How does a small protein hold on to a surface that mixes greasy helical side chains, charged groups and a strand whose backbone needs hydrogen-bond partners? That was the problem posed by this site on an erythromycin esterase family protein from Bacillus glycinifermentans.

The target sequence was: MAKISLIRFLHRELGFNVIAFESELGDCTIGDFFSSEYSAEEFMRGSIGKVWHNRFVLELFRELKESEGLHLTGIDVQQSRRKHFSFFLERYLTGRIRQQYIDSDRLANELLDKNGIFKWRFRKTVEETAKMGKELIEGLEKQTFPSVMLHKVVMQTIENRLNYVKANFQKKLLQIV

The starting binder, 75 residues long, was: SEKEEFLNDFDSDDEEIKKKIKKIKDKDELIDYLAKEFNKEWYKTGGGKLLSIPKTKTKIFIYSSGDSYVIVLYP

Computed backbone of the complex, before any changes:
């Protein structure tokens, strides 16, 4: 109640136009772009993690759906299991590029999962993930999207995910030295 | 107005802040004041906490970048 009045004040009177969460760029931005297709709860759940799921944040997501000129973004580069980005790509893509996305996403999630990977497979798996990510980026550059903005968000999200995986595993290798 | 509705909801412990917000009429000056107040606790405690959200302790940080005026929410 009181907290939503602050958001309305900042937006409607002072011109604040972006709400940012510590959540993935792709999930938040894609969720926002297609927000008219979701309930406020579906919009919220596919954009941000369970720690945020409270009455105030749900009201905020209602405001995001209803307000012109107020937009959602995410400032995190870490891949998550929230759904808007993956749901969009898996439905939108076809053929080989779709399968490349699915495989790349699965392999990256296996690397990020703290359930063990055997030591002798680790380096090969990192190399395979980087190669698949590069090939995916090259394919998505050529892919047609409904808008330039959606294309840029997809490219940036995939690049963020690849860079995060590389930095994480490069950091581990440096700790041996 | 949205300002008045916000001020009616504002915690009474922040009476000096309320008076300043009411007094400032220039939009840019008000934004600068709010940014200073909201972000002040951020730098002192490692996060902005002028307005806490019950049970979540949600923190607010505001800034501008290019054409964007941004409200950041984080735990």
């Amino acid at each position: 109640m009181a907290k939503i009045s602050l958001i309305r004040f900042l937006h409607r009177e002072l011109g604040f136009n972006v709400i940012a969460f510590e959540s993935e760029l792709g999930d938040c931005t894609i969720g926002d772009f297609f927000s008219s297709e979701y309930s406020a709860e579906e919009f919220m759940r596919g954009s941000i993690g369970k720690v945020w799921h409270n009455r105030f944040v749900l009201e905020l997501f209602r405001e995001l759906k209803e307000s012109e000129g107020l937009h959602l973004t995410g400032i995190d580069v870490q891949q998550s299991r929230r759904k808007h980005f993956s749901f969009f790509l898996e439905r939108y893509l076809t053929g080989r590029i779709r399968q490349q996305y699915i495989d790349s996403d699965r392999l990256a999630n296996e690397l990020l999962d703290k359930n063990g990977i055997f030591k002798w497979r680790f380096r090969k798996t990192v190399e395979e993930t980087a190669k698949m990510g590069k090939e995916l980026i090259e394919g998505l550059e050529k892919q047609t999207f409904p808008s330039v903005m959606l294309h840029k968000v997809v490219m940036q999200t995939i690049e963020n995910r690849l860079n995060y995986v590389k930095a994480n595993f490069q950091k581990k290798l440096l700790q041996i030295v | 107005s949205e300002k008045e509705e916000f001020l009616n909801d504002f915690d009474s412990d922040d009476e000096e802040i309320k008076k300043k917000i009411k007094k400032i009429k220039d939009k840019d000056e008000l934004i600068d004041y709010l940014a200073k107040e909201f972000n002040k606790e951020w730098y002192k405690t490692g996060g902005g906490k002028l307005l806490s959200i019950p049970k979540t302790k949600t923190k607010i940080f505001i800034y501008s970048s290019g054409d964007s005026y941004v409200i950041v929410l984080y735990p």

Every structure here came from a model, and every effect on binding was computed from those structures rather than measured.

At the outset, the binder's first and third helices lay against the target's helix spanning Ser5 to Leu14, and its second strand paired with the target's backbone from Asn17 to Ala20. Each candidate carried one binder mutation and was compared with the parent, the best design up to that point.

## Candidate 1: Pro75→Arg

With Pro75→Arg, at the binder's C-terminus, computed binding went up. Proline had rested against the target's Trp52, and arginine did too. Arginine's long, charged side chain can suit an aromatic face, though the unchanged contacts left the gain unexplained. This candidate became the parent.

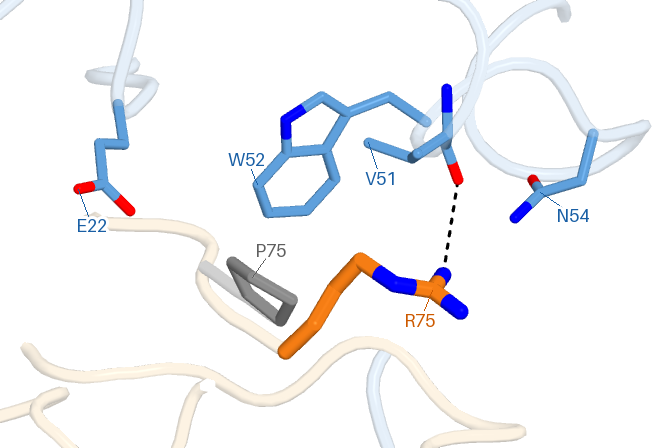
Pro75→Arg near target Glu22, Val51, Trp52 and Asn54, with the old side chain gray, the new one orange and target residues blue. These views use one predicted model apiece and draw its polar contacts as dashes; the text counts only contacts that most of the models share.

## Candidate 2: Lys57→Tyr

Lys57→Tyr, in a binder loop, sent computed binding sharply down. The lysine had no lasting contact with the target. Tyrosine reached the target's Val18, but the binder shifted and its Ile71 lost the target's Ile19. The new contact apparently came at the expense of the overall fit.

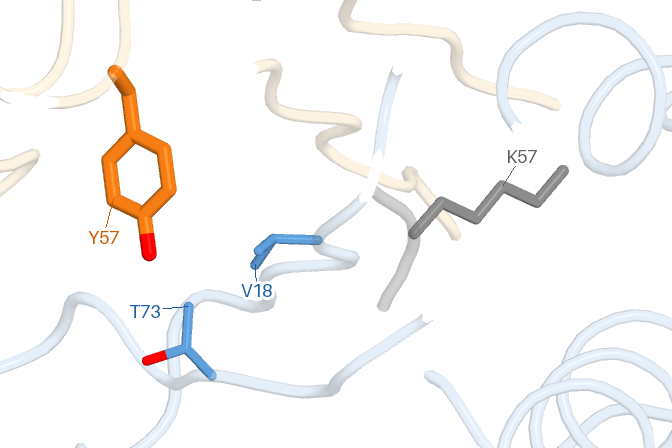
Lys57→Tyr near target Val18 and Thr73, with the parent overlaid on the new pose.

## Candidate 3: Lys3→Ile

Lys3→Ile, in the first helix, left the binder far less likely to bind, by the model. Lysine had lain against the target's Phe9 and made a backbone hydrogen bond to its Glu13. The mutant could not be placed reliably, so its contacts offered no explanation.

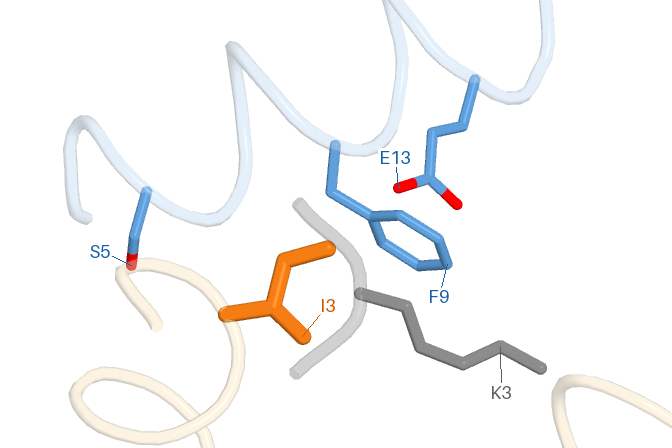
Lys3→Ile laid onto the parent's pose, near target Ser5, Phe9 and Glu13.

## Candidate 4: Phe10→Leu

Computed binding hardly moved with Phe10→Leu. Neither side chain at this loop position touched the target consistently, which probably explained the tolerance. The parent was kept.

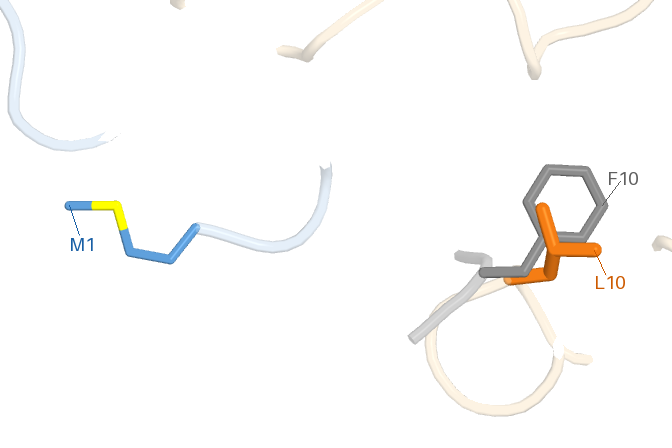
Phe10→Leu near target Met1.

## Candidate 5: Leu30→Arg

Leu30→Arg, in the third helix, brought a steep fall in computed binding. Leucine had touched the target's Phe9 and Leu14; arginine kept only Leu14. The binder moved, bringing its Tyr74 onto target Glu22 while its Glu2 lost packing against target Arg8, Phe9 and Arg12. A charge seemed ill suited to this greasy patch.

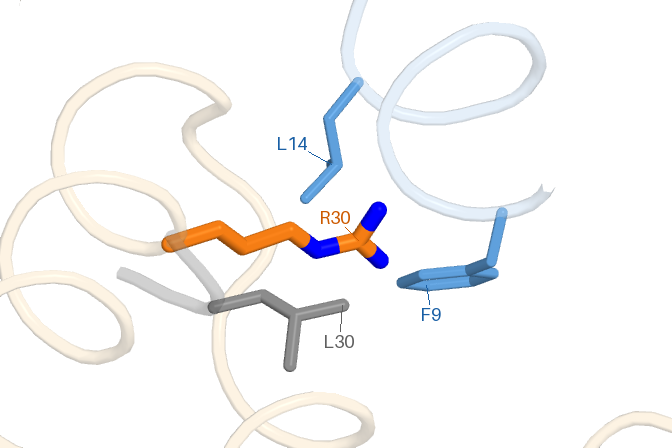
Leu30→Arg beside target Phe9 and Leu14.

## Candidate 6: Lys57→Ile

The model rated Lys57→Ile much less likely to bind. Where lysine had made no regular contact, isoleucine merely grazed the target's Trp52. As with tyrosine, the binder shifted and its Ile71 left the target's Ile19, suggesting that this loop influenced how the strand sat.

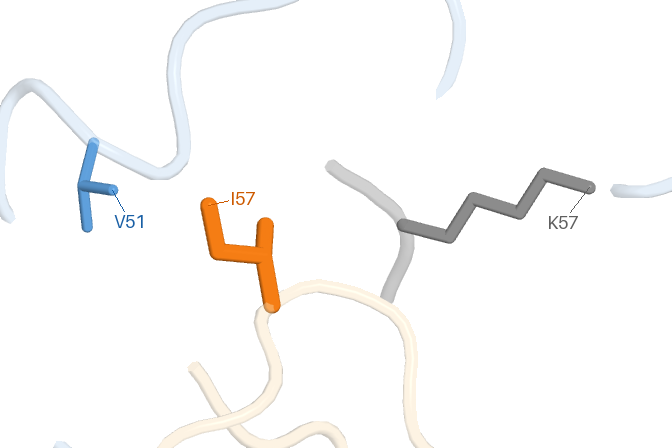
Lys57→Ile near target Val51, with the parent overlaid on the new pose.

## Candidate 7: Glu2→Leu

Computed binding went down with Glu2→Leu, in the first helix. Leucine still touched the target's Phe9, Arg12 and Glu13, but lost glutamate's contact with Arg8 and its salt bridge to Arg12. The backbone hydrogen bonds from binder positions 2 and 3 to target Glu13 also disappeared. Nonpolar packing apparently could not replace the charge pairing.

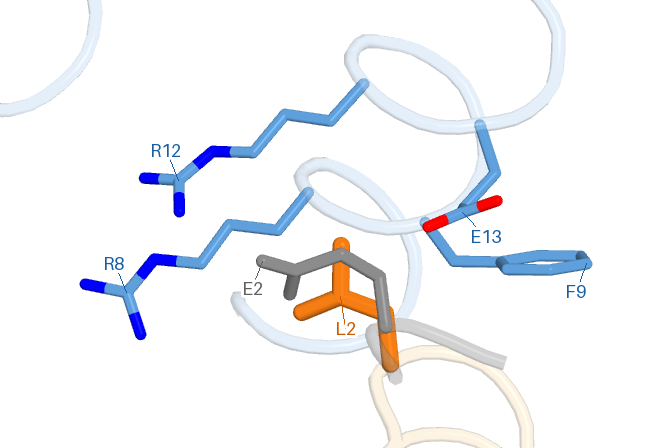
Glu2→Leu among target Arg8, Phe9, Arg12 and Glu13.

## Candidate 8: Ile71→Phe

Ile71→Phe, in the second strand, cut computed binding severely. Isoleucine had nestled among the target's Ile7, Leu10, Phe16 and Ile19, with backbone bonds to Val18 and Ala20. Phenylalanine kept the Ala20 bond but packed against target Ala20 and Ile75 instead. The binder repositioned, and its Tyr69 lost its pairing with target Asn17. The ring was probably too bulky for the pocket.

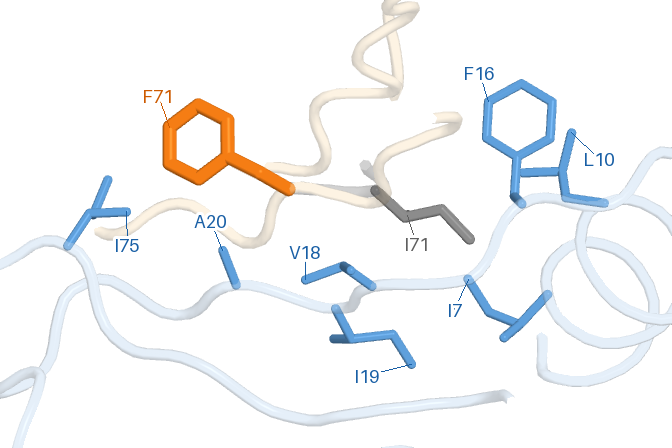
Ile71→Phe with target Ile7, Leu10, Phe16, Val18, Ile19, Ala20 and Ile75.

## Candidate 9: Val72→Ala

Val72→Ala left computed binding about level. Valine had only brushed the target's Ala20 and Ile75; alanine brushed Ala20, and binder Leu51 picked up target Leu6. Neighbouring side chains on a strand point opposite ways, so this one presumably faced away from Ile71's pocket. The mutation was not retained.

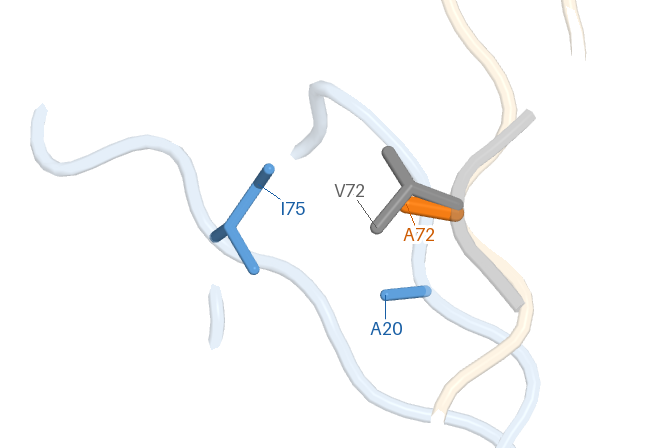
Val72→Ala near target Ala20 and Ile75.

## Candidate 10: Lys27→Tyr

After Lys27→Tyr, in the third helix, binding was far less likely, by the model. Lysine had leaned on the target's Leu14, presumably through its hydrocarbon stem. With tyrosine, no dependable arrangement of the complex emerged, leaving the cause uncertain.

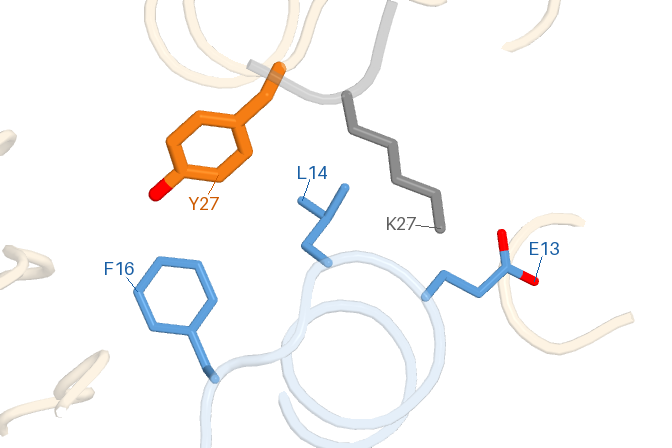
Lys27→Tyr near target Glu13, Leu14 and Phe16.

## Candidate 11: Lys3→Thr

Lys3→Thr lowered computed binding greatly. Threonine still touched the target's Phe9 but lost the backbone bond to Glu13, while binder Glu2 lost its own Glu13 bond and its packing on target Arg8 and Phe9. Threonine and isoleucine both branch close to the backbone, which helices tend to dislike, and that may explain both results.

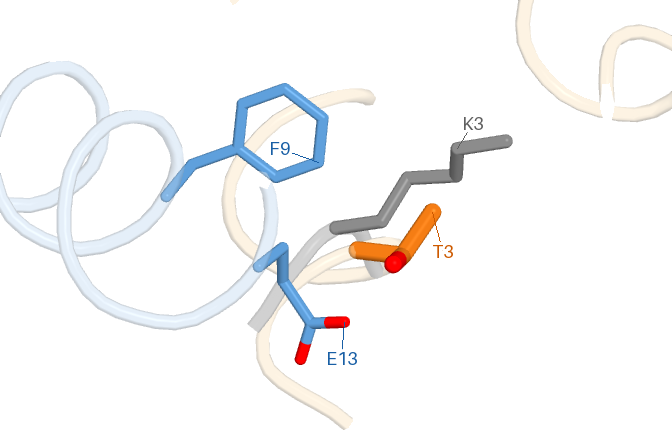
Lys3→Thr beside target Phe9 and Glu13.

## Candidate 12: Leu73→Phe

Leu73→Phe, in the second strand, made little difference to computed binding. Leucine had touched the target's Phe21 and Trp52 and paired with its Ala20 backbone. Phenylalanine kept all that, reached target Ile7, Ile19, Phe56 and Leu60, and added a backbone bond to Glu22. Why the wider contact brought no gain was unclear, and leucine stayed.

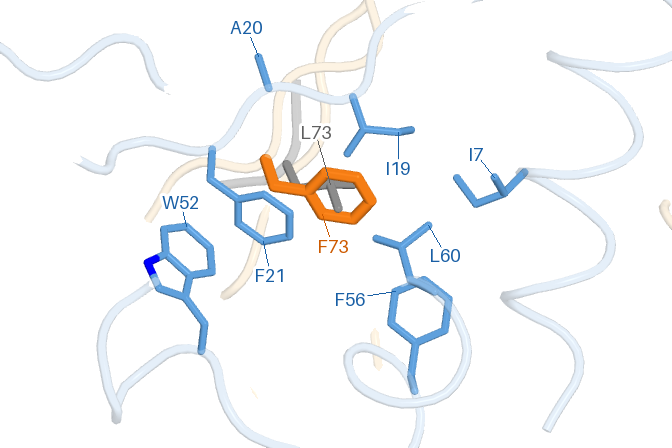
Leu73→Phe among target Ile7, Ile19, Ala20, Phe21, Trp52, Phe56 and Leu60.

## Candidate 13: Lys59→Tyr

By the model, Lys59→Tyr was about as likely to bind as the parent. Neither residue at this first-strand position engaged the target steadily, and binder Lys27 slipped off target Leu14 at no evident cost. The parent stood.

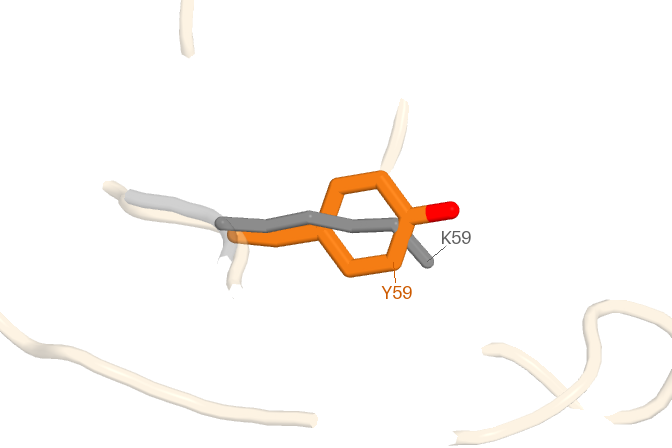
Lys59→Tyr, with no target residue close enough to draw.

## Candidate 14: Phe38→Tyr

Phe38→Tyr, in the third helix, raised computed binding. Both rings packed against the target's Leu6, but now binder Lys57 also touched target Met1, and binder Thr58 formed a backbone hydrogen bond with target Ala2. The added hydroxyl may have helped settle that loop against the target's N-terminus. This became the parent, carrying Arg75 and Tyr38.

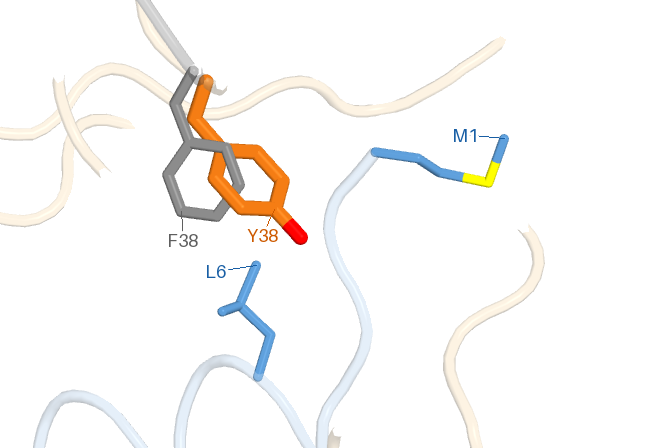
Phe38→Tyr near target Met1 and Leu6.

## Candidate 15: Lys57→Met

Computed binding dropped steeply with Lys57→Met. Methionine did not maintain lysine's contact with the target's Met1. The binder shifted, its Thr58, Ile60 and Ile62 losing target Ala2, Leu6 and Phe16, respectively. Tyrosine, isoleucine and methionine had all displaced the binder, so lysine's charge may have mattered more than its direct contacts.

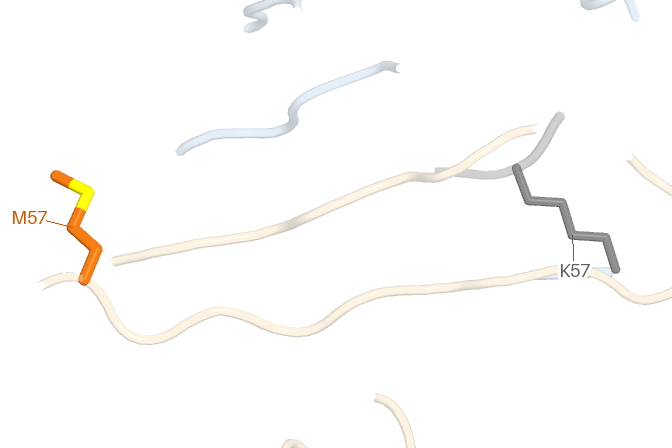
Lys57→Met with the parent overlaid on the new pose and no target residue close enough to draw.

## Candidate 16: Leu73→Gln

Leu73→Gln made binding much less likely, by the model. In this parent, leucine packed against the target's Ile19, Phe21 and Trp52 and bonded to its Ala20 backbone. Glutamine only skimmed target Gly15 and Phe16 in a rearranged complex. A polar amide probably fitted poorly among leucine's hydrophobic neighbours.

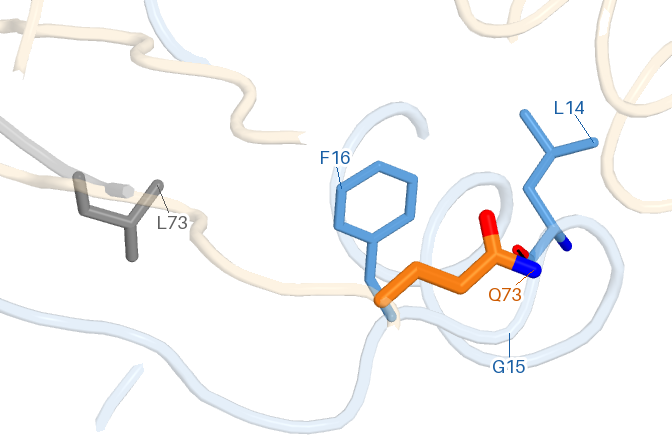
Leu73→Gln near target Leu14, Gly15 and Phe16, with the parent overlaid on the new pose.

## Candidate 17: Leu73→Phe

Repeated on the Tyr38 parent, Leu73→Phe drove computed binding far down. The ring kept leucine's contacts and added target Ile7, Leu60 and the Glu22 backbone bond. However, binder Asp9, Lys57 and Thr58 lost their links to target Lys3, Met1 and Ala2, respectively. A mutation that had been neutral apparently conflicted with this parent's hold on the target's N-terminus.

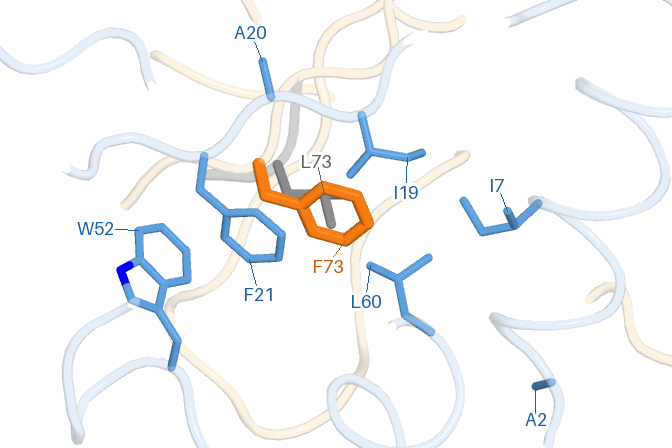
Leu73→Phe with target Ala2, Ile7, Ile19, Ala20, Phe21, Trp52 and Leu60.

## Candidate 18: Ile60→Val

With Ile60→Val, in the first strand, computed binding held steady. Valine preserved isoleucine's packing against the target's Ala2 and Leu6, and binder Leu73 gained a backbone bond to target Glu22. The smaller side chain seemed sufficient, but it was not carried forward.

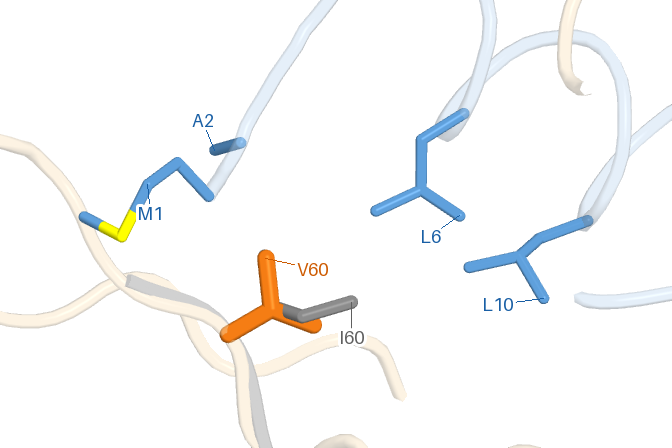
Ile60→Val near target Met1, Ala2, Leu6 and Leu10.

## What the target wanted

The best design was candidate 14, combining Pro75→Arg and Phe38→Tyr. It was far more likely to bind than the starting binder, by the model, and its interface was predicted with confidence.

Its sequence was: SEKEEFLNDFDSDDEEIKKKIKKIKDKDELIDYLAKEYNKEWYKTGGGKLLSIPKTKTKIFIYSSGDSYVIVLYR

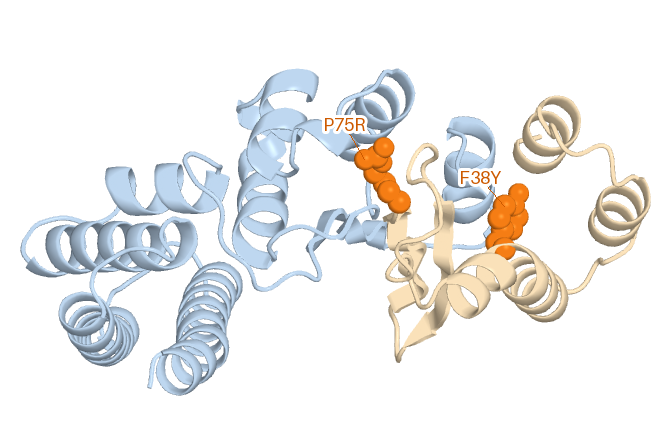
The final complex, with the target pale blue, the binder pale orange and the mutated Tyr38 and Arg75 side chains as orange spheres.

The predictions favored a binder strand paired with the target's backbone from Asn17 to Ala20. On that strand, they favored Ile71 in the pocket lined by target Ile7, Leu10, Phe16 and Ile19, and Leu73 against target Phe21 and Trp52. Just beyond, binder Arg75 lay on target Trp52 and, in the final model, hydrogen-bonded to the target's Val51 backbone.

Along the target's helix, they favored an acidic binder Glu2 opposite Arg12, a long, unbranched Lys3 over Phe9, Lys27 and a nonpolar Leu30 at Leu14, and Tyr38 on Leu6. Binder Lys57 and Thr58 held the target's N-terminus.

They disfavored aromatic bulk at binder positions 27 and 71, branched residues at 3, a charge at 30, a polar amide at 73 and hydrophobic replacements at 2 or 57. Phenylalanine at 73 was also best avoided alongside Tyr38: reaching more of the target did not by itself raise computed binding.